# Side-chain changes in a minibinder against dihydrofolate reductase

The target is dihydrofolate reductase from Pseudomonadota, the enzyme that reduces dihydrofolate to tetrahydrofolate.

Target sequence: MSEAKKPTLTLVAAMAANRTIGVDNKLPWHLPEDLKHFKAATLGKPVIMGRKTWDSIGRPLPGRRNIVVTRQAAWRADGAETAHSLQEALALAGAVEEACLIGGADLYRQAMALADRLCLTEIARDYDGDAHFPAFAADEWREVSREQAVSAAGLPYAFVEYRRR

The site comprises a loop running from D24 to H30, the helix from P32 to K39, and a short helix at D55 to I57 with the loop that follows it as far as R64. The starting minibinder has 74 residues and meets this surface mainly with its first helix, supported by its third.

Starting binder sequence: RRRRRRRREGFNREQQDNYDTVIQRFEWALGEADLESIEEFEEKLDEGEDLYDLFDPDADVNEVFESILEMVLN

Structure prediction before any mutation:
């Protein structure tokens, strides 16, 4: 425990060109290719999320420790570990190589200063929404890879990785 | 294949929100099961049913989702 390295903190998100990540706790796009990519990026790693993100997924994500951040002291869910702050969630994640923060907007904002990696799906359209990924600066974040694609339904997007400079 | 949008157009706002919630949750579940779309999910059910026939717009969202998901993943 005391000898383990601090885990890499990766923010995993899909966002529109205007950084929308959601509207009314739902994704405003249909992009099954991203949900498969999300599984591949997070499988076997602890995932940290807010309670609203937990509700929108509707079940524990299999093959991953699910850590839910909520201010509600008595909140419980089968298949989830409960934390009451981002810092508590990171402590619960423990001595792992990597932990993934998967939303929502408030947690992304809190975590931006701590994050080591951004694993983003950048959808090449604007969507109206009520939740946004935080703006981040190119002088602070270096793009390390980009894989362009078009969904089966014709939606252009890219899988993009950033590392802190 | 039956059109899902027919039932959505007949729903009130709350019923439509419930339906959209169930669909979003199924998309998450399909991503975990390596299926690509809700239409592939419906093909797995096509021996007798389509999602619009299974969705009760007045039932509890969690109960509807779990019931239909159990049919697909088991």
């Amino acid at each position: 425990m005391s000898e383990a390295k601090k885990p890499t903190l990766t923010l995993v998100a899909a966002m529109a060109a205007n950084r929308t990540i959601g509207v009314d706790n739902k994704l405003p796009w249909h992009l099954p290719e991203d949900l498969k990519h999300f599984k591949a990026a997070t499988l076997g790693k602890p995932v940290i999320m807010g309670r609203k993100t937990w509700d929108s997924i509707g079940r524990p994500l299999p093959g991953r420790r699910n850590i839910v951040v909520t201010r509600q002291a008595a909140w419980r869910a089968d298949g989830a570990e409960t934390a009451h702050s981002l810092q508590e969630a990171l402590a619960l994640a423990g001595a792992v190589e990597e932990a993934c923060l998967i939303g929502g907007a408030d947690l992304y904002r809190q975590a931006m200063a701590l994050a080591d990696r951004l694993c983003l799906t950048e959808i090449a359209r604007d969507y109206d929404g009520d939740a946004h990924f935080p703006a981040f600066a190119a002088d602070e974040w270096r793009e390390v890879s980009r894989e362009q694609a078009v969904s089966a339904a014709g939606l252009p997007y890219a899988f993009v990785e950033y590392r802190r400079r | 294949r039956r059109r899902r949008r027919r039932r959505r157009e007949g729903f009130n706002r709350e019923q439509q929100d419930n339906y959209d919630t169930v669909i979003q949750r199924f998309e998450w579940a399909l991503g975990e099961a390596d299926l690509e779309s809700i239409e592939e999910f419906e093909e797995k059910l096509d021996e007798g049913e389509d999602l619009y026939d299974l969705f009760d717009p007045d039932a509890d969202v969690n109960e509807v989702f779990e019931s239909i998901l159990e049919m697909v993943l088991n």

All structures and changes in binding described here are computed predictions, and none is an experimental observation. Each trial makes replacements in the current lead, the best binder up to that point, and is judged against it.

## The first helix and its target partners

Trial 1 introduces W28F/E32Q, and the modelled interface deteriorates sharply. In the starting binder, W28 lies against target L35, F38 and I57, while E32 forms a salt bridge with target R64. Phenylalanine offers less surface and glutamine has no charge, so either could be responsible. The variant cannot be placed reliably on the target, leaving its own contacts unknown.

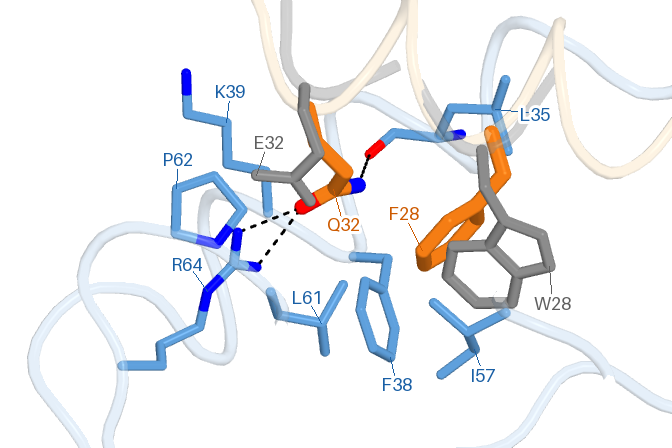
E32Q and W28F near target L35, F38, I57 and R64, with old side chains in gray, new ones in orange and target residues in blue. Each close-up shows one of several predicted models, with close polar atoms joined by dashes; some don't hold up in repeat predictions, and the text doesn't count them.

In trial 2, E27M/E32R/E66I/L69P is predicted to be very harmful. Methionine is a poor substitute for the hydrogen bond from binder E27 to target H30, arginine brings a like charge toward target R64, and proline may distort the third helix. With no dependable binding geometry, these explanations remain inferences.

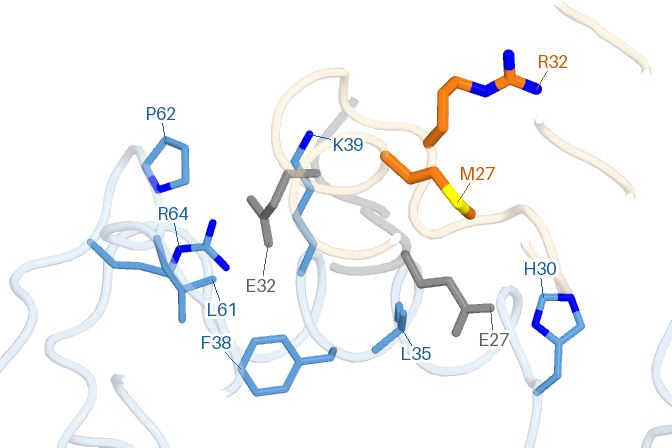
E32R and E27M, overlaid on the earlier design's pose, with target H30, K39 and R64.

With R25E/D34E in trial 3, the modelled interface again deteriorates greatly, and no convincing complex emerges. Binder D34 has no stable target contact in the current lead, whereas R25 hydrogen bonds to the backbone of target D55 and rests on I57 and G58. Suspicion falls on R25E, which exchanges a hydrogen-bond donor for an acid near an acidic target residue.

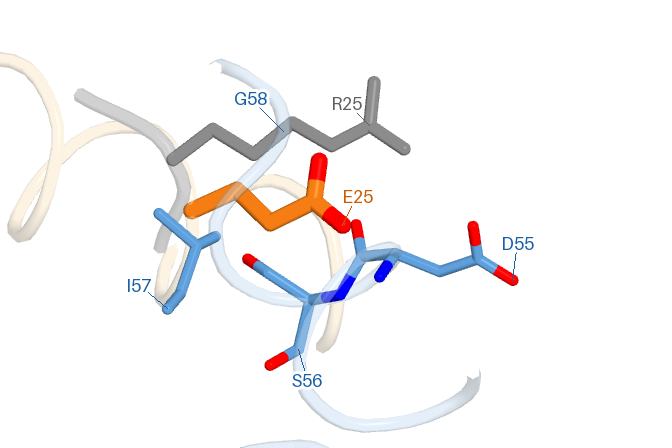
R25E, overlaid on the earlier design's pose, with target D55, S56, I57 and G58.

Trial 4, Q24K/F65Y, is predicted to be strongly harmful and leaves the binder's position uncertain. Binder Q24 hydrogen bonds to the backbone of target L27, and a lysine here would bring positive charge near target K26. Tyrosine adds a hydroxyl to the ring that lies on target G58 and R59. The two effects cannot be separated.

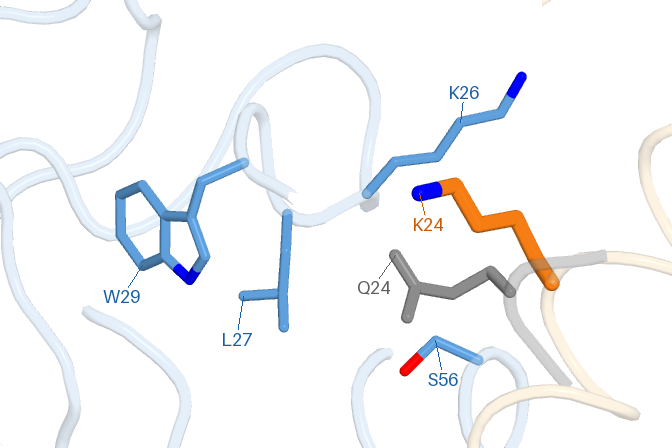
Q24K with target K26, L27, W29 and S56.

The modelled interface deteriorates severely with D17F/R25Q/W28V/G31Q in trial 5. Valine has far less surface than tryptophan to cover the target's hydrophobic patch, and glutamine shortens and neutralizes binder position 25. Another glutamine replaces a glycine close to the target helix, possibly crowding it. No reliable structure is available to distinguish these causes.

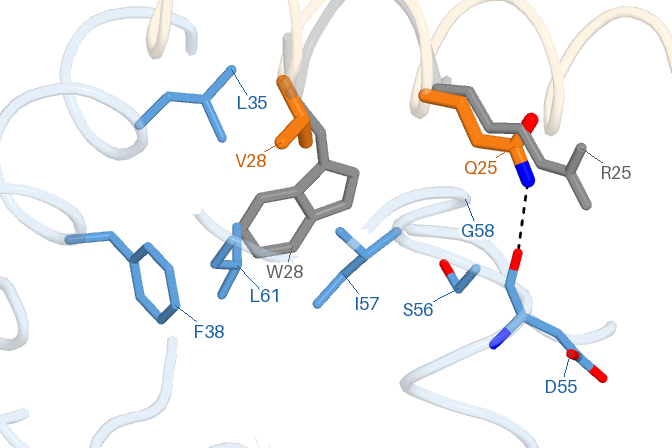
W28V and R25Q with target L35, F38, D55 and I57.

Trial 6 combines R25D/L35M/E66P/L69H and is predicted to be very harmful, with no settled placement. A short aspartate is unlikely to reproduce the bond from binder R25 to the target D55 backbone. In the third helix, proline threatens the fold and histidine replaces the leucine that touches target R59.

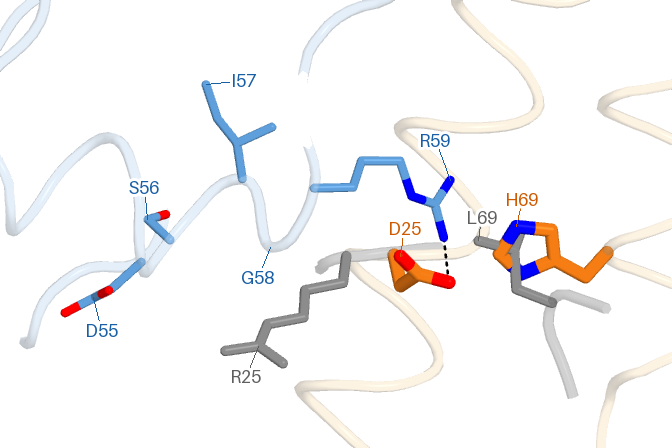
R25D and L69H with target D55, G58 and R59.

R25L/D34N/L35M/E66I, in trial 7, also makes the modelled interface deteriorate steeply, and the complex is poorly defined. Of the binder residues replaced, only R25 has substantial target contacts. Leucine retains nonpolar surface but has no side-chain donor, which suggests that hydrophobic contact alone is insufficient here.

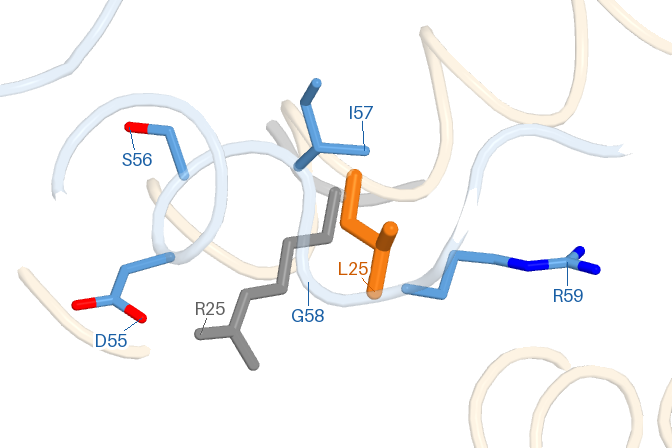
R25L with target D55, I57, G58 and R59.

## Along the target's K26 loop and adjoining helix

In trial 8, D17H/D20E/Q24N/F26M is predicted to be helpful and becomes the current lead. Binder N24 keeps the hydrogen bond to the target L27 backbone, adds bonds to the backbone and side chain of S56, and touches K26. The shorter amide thus links separate stretches of the site, while binder W28 gains contact with L27. Binder E20 still lies against target K26, H17 only grazes it, and M26 has no stable target contact. No single replacement can be given the credit.

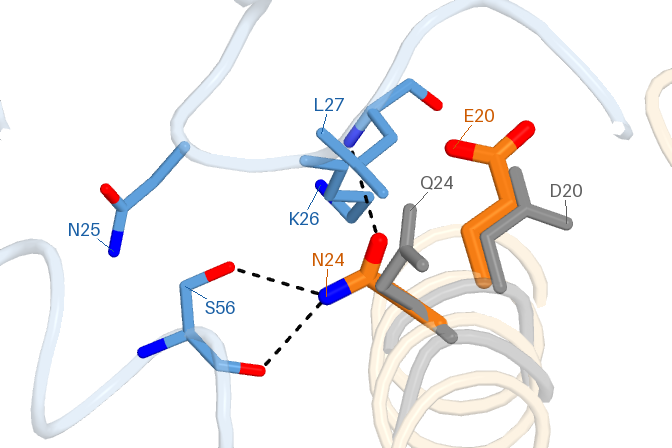
Q24N and D20E with target N25, K26, L27 and S56.

The modelled interface improves with E27Q/G31A in trial 9, and both replacements are carried forward. Binder Q27 preserves the hydrogen bond to target H30, so that bond needs no negative charge. The methyl group of A31 rests on target L35, which glycine scarcely reached. Alanine also favors helices, so better packing and a steadier helix are both plausible contributions.

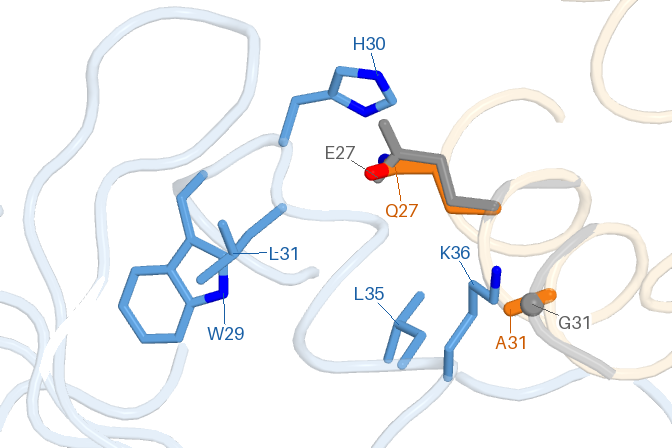
E27Q and G31A with target W29, H30, L35 and K36.

Trial 10, E14R/N24Q, is predicted to be harmless but brings no gain, so the current lead stays. Binder position 14 makes no lasting target contact with either residue. Q24 keeps the bond to the target L27 backbone but loses those to S56. Meanwhile binder W28 loses contact with L27, and R25 gains it with target I57. Either amide appears acceptable, which cautions against attributing trial 8 to the S56 bonds.

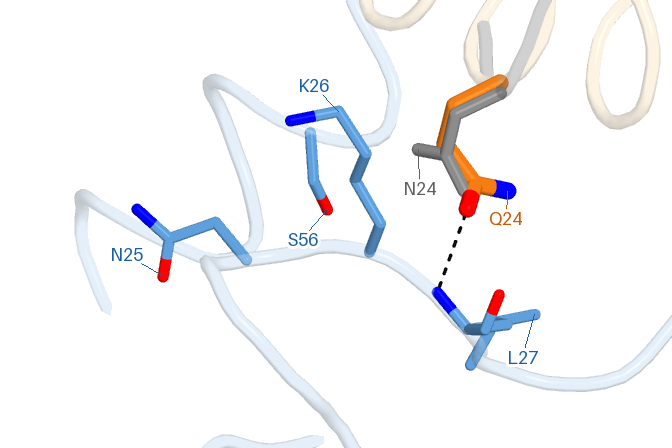
N24Q with target N25, K26, L27 and S56.

For A31E/E32P/E42D/E66I in trial 11, the modelled interface deteriorates drastically and no trustworthy arrangement is found. Proline removes the acid that pairs with target R64 and may disrupt the end of the binder's first helix. Next to it, a large charged residue replaces the alanine against target L35. The other replaced positions have little or no target contact.

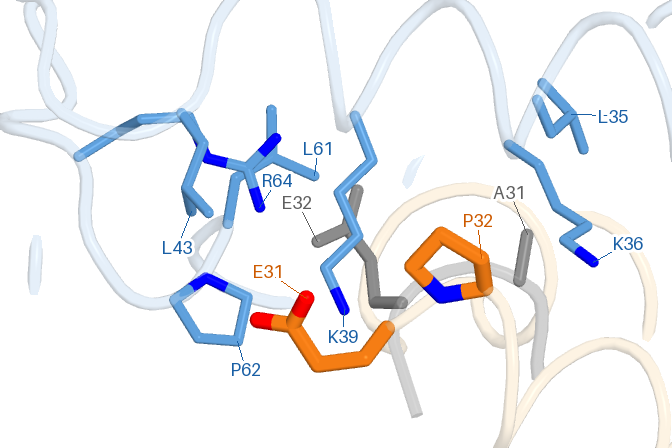
E32P and A31E, overlaid on the earlier design's pose, with target L35, K39, P62 and R64.

E20P/R25N is predicted to be highly harmful in trial 12, again without a defined complex. Proline falls within the first helix, where binder E20 touches target K26. Asparagine can donate a hydrogen bond, but is probably too short to reach the target D55 backbone as arginine does.

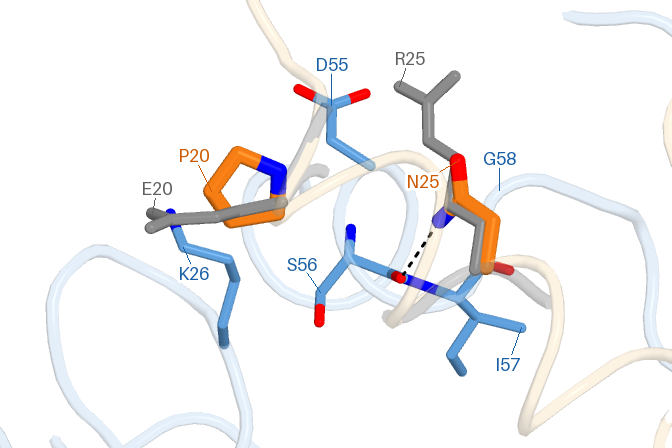
R25N and E20P with target K26, D55, I57 and G58.

Trial 13 makes H17N/E20D/E32R/A33M, and the modelled interface deteriorates by a wide margin. Binder H17 and A33 contribute little direct contact, and aspartate at position 20 is already present in the starting design. The charge reversal at position 32, near target K39 and R64, is the likeliest cause, although the binder's placement is too uncertain to confirm it.

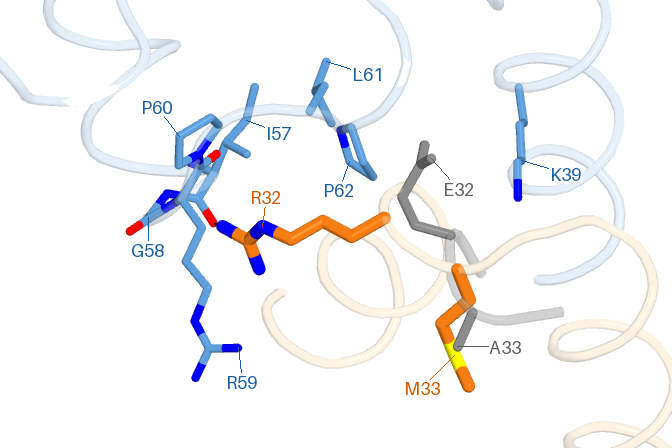
E32R and A33M with target K39, R59, L61 and P62.

## The second helix and the rim of the site

With F41Y/L54E in trial 14, the modelled interface improves greatly, and the variant becomes the current lead. Binder Y41 lies against target P32, where phenylalanine made no stable contact. Binder I38 now meets target P32 and E33, and R5 hydrogen bonds to the target L27 backbone. Tyrosine may suit this edge because its ring can cover proline while its hydroxyl stays hydrated. E54 has no lasting target contact, but could influence how the second helix sits, so the gain belongs to the pair.

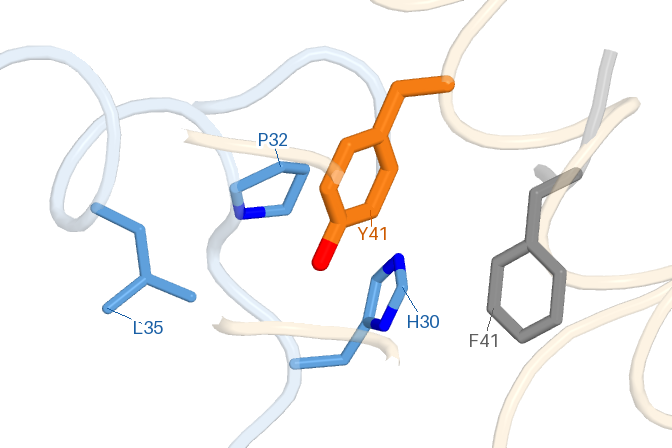
F41Y, with the old binder overlaid on the new pose, near target H30, P32 and L35.

H17F/Q27K, in trial 15, is predicted to be essentially neutral and is not retained. Binder F17 makes fuller contact with target D24 and K26. Position 27 only brushes target W29, H30 and L35 in the current lead, and lysine does the same. Binder R3 gains contact with H30 as R5 loses its bond to L27. Both replaced positions seem tolerant, although opposing effects could cancel.

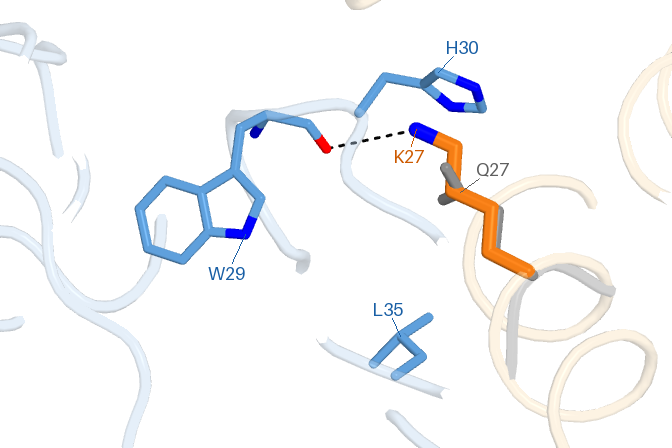
Q27K with target W29, H30 and L35.

In trial 16, E20D/D34H/F65Q/L69M is predicted to be harmful. Binder D20 preserves the salt bridge that E20 now makes with target K26, but H34 loses the one D34 makes with K39. Q65 trades contact with target R59 for a hydrogen bond to the G58 backbone, M69 loses R59, and binder R5 loses its bond. The new hydrogen bond apparently does not compensate for these losses, which include the nonpolar cover over the arginine.

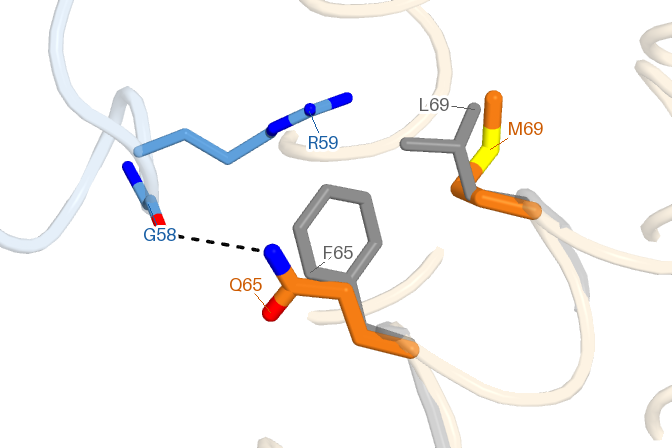
F65Q and L69M with target G58 and R59.

## Around the target's hydrophobic patch and arginines

The modelled interface deteriorates markedly with R5T/E20D/W28T/D34S in trial 17. Binder W28 spans target L27, L35, F38 and I57, whereas the small, polar threonine only skims this patch. Binder N24 also loses its bonds to the target L27 backbone and S56 side chain, suggesting that the tryptophan helps seat the helix. T5 and S34 give up their predecessors' polar contacts, which may add to the loss, while D20 keeps its salt bridge.

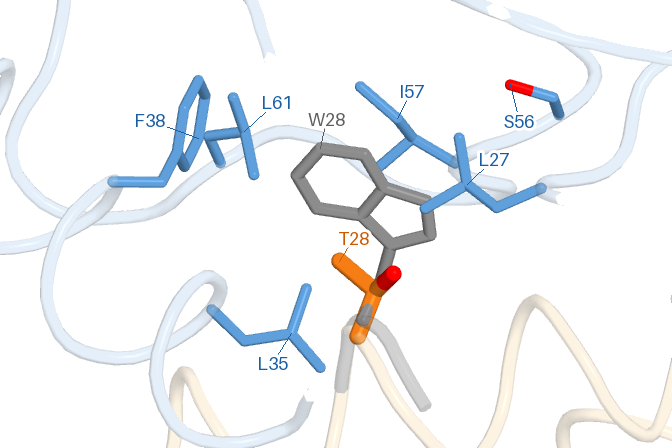
W28T with target L27, L35, F38, I57 and L61.

Trial 18, E32L/L69E, is predicted to be very harmful. Binder L32 retains the backbone hydrogen bond to target K39 and contact with K39 and L61, but loses P62 and the salt bridge to R64. Binder W28 and R5 both lose target L27. Although E69 gains a salt bridge with target R59, it does not rescue the design, consistent with a particular need for the acid at position 32.

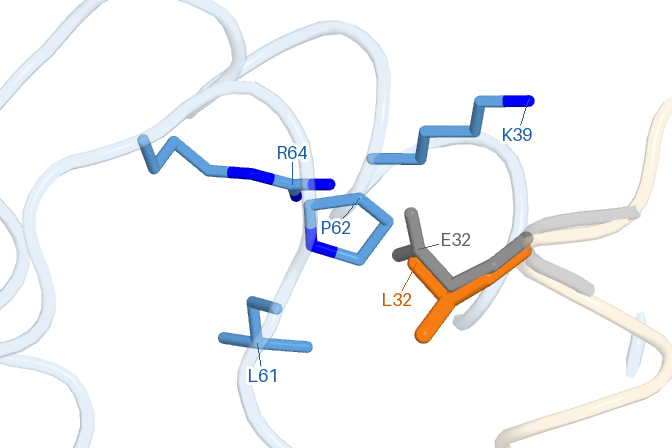
E32L with target K39, L61, P62 and R64.

## What the target asks of a binder

The best design overall comes from trial 14 and carries D17H/D20E/Q24N/F26M/E27Q/G31A/F41Y/L54E. Its modelled interface is confidently placed and greatly improved over the start.

Final binder sequence: RRRRRRRREGFNREQQHNYETVINRMQWALAEADLESIEEYEEKLDEGEDLYDEFDPDADVNEVFESILEMVLN

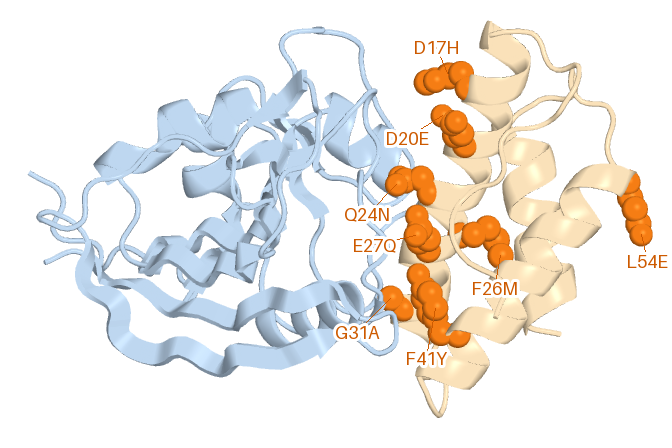
The final complex, with the target in pale blue, the binder in pale orange and side chains that differ from the start as orange spheres.

The predictions favor a first helix built around R25, W28 and E32. Binder position 25 suits a long, positive donor that reaches the target D55 backbone. Position 28 suits a large aromatic ring across target L27, L35, F38 and I57, and position 32 an acid paired with target R64. Every variant altering any of these fares far worse, although always with other replacements present.

Around this core, the models favor an acid at binder position 20 for target K26, an amide at 24 for the L27 backbone, a small alanine at 31 against target L35, and an acid at 34 for K39. In the second helix, binder I38 and Y41 cover target P32 and E42 hydrogen bonds to H30, in a design that also carries E54. Nonpolar F65 and L69 suit target R59, while binder positions 14, 17 and 27 appear more permissive.

The predictions argue against shrinking W28, replacing the charges of R25 or E32, crowding position 31, or putting proline into the contacting helices. They also discourage giving up established packing or salt bridges for a new polar contact at the rim.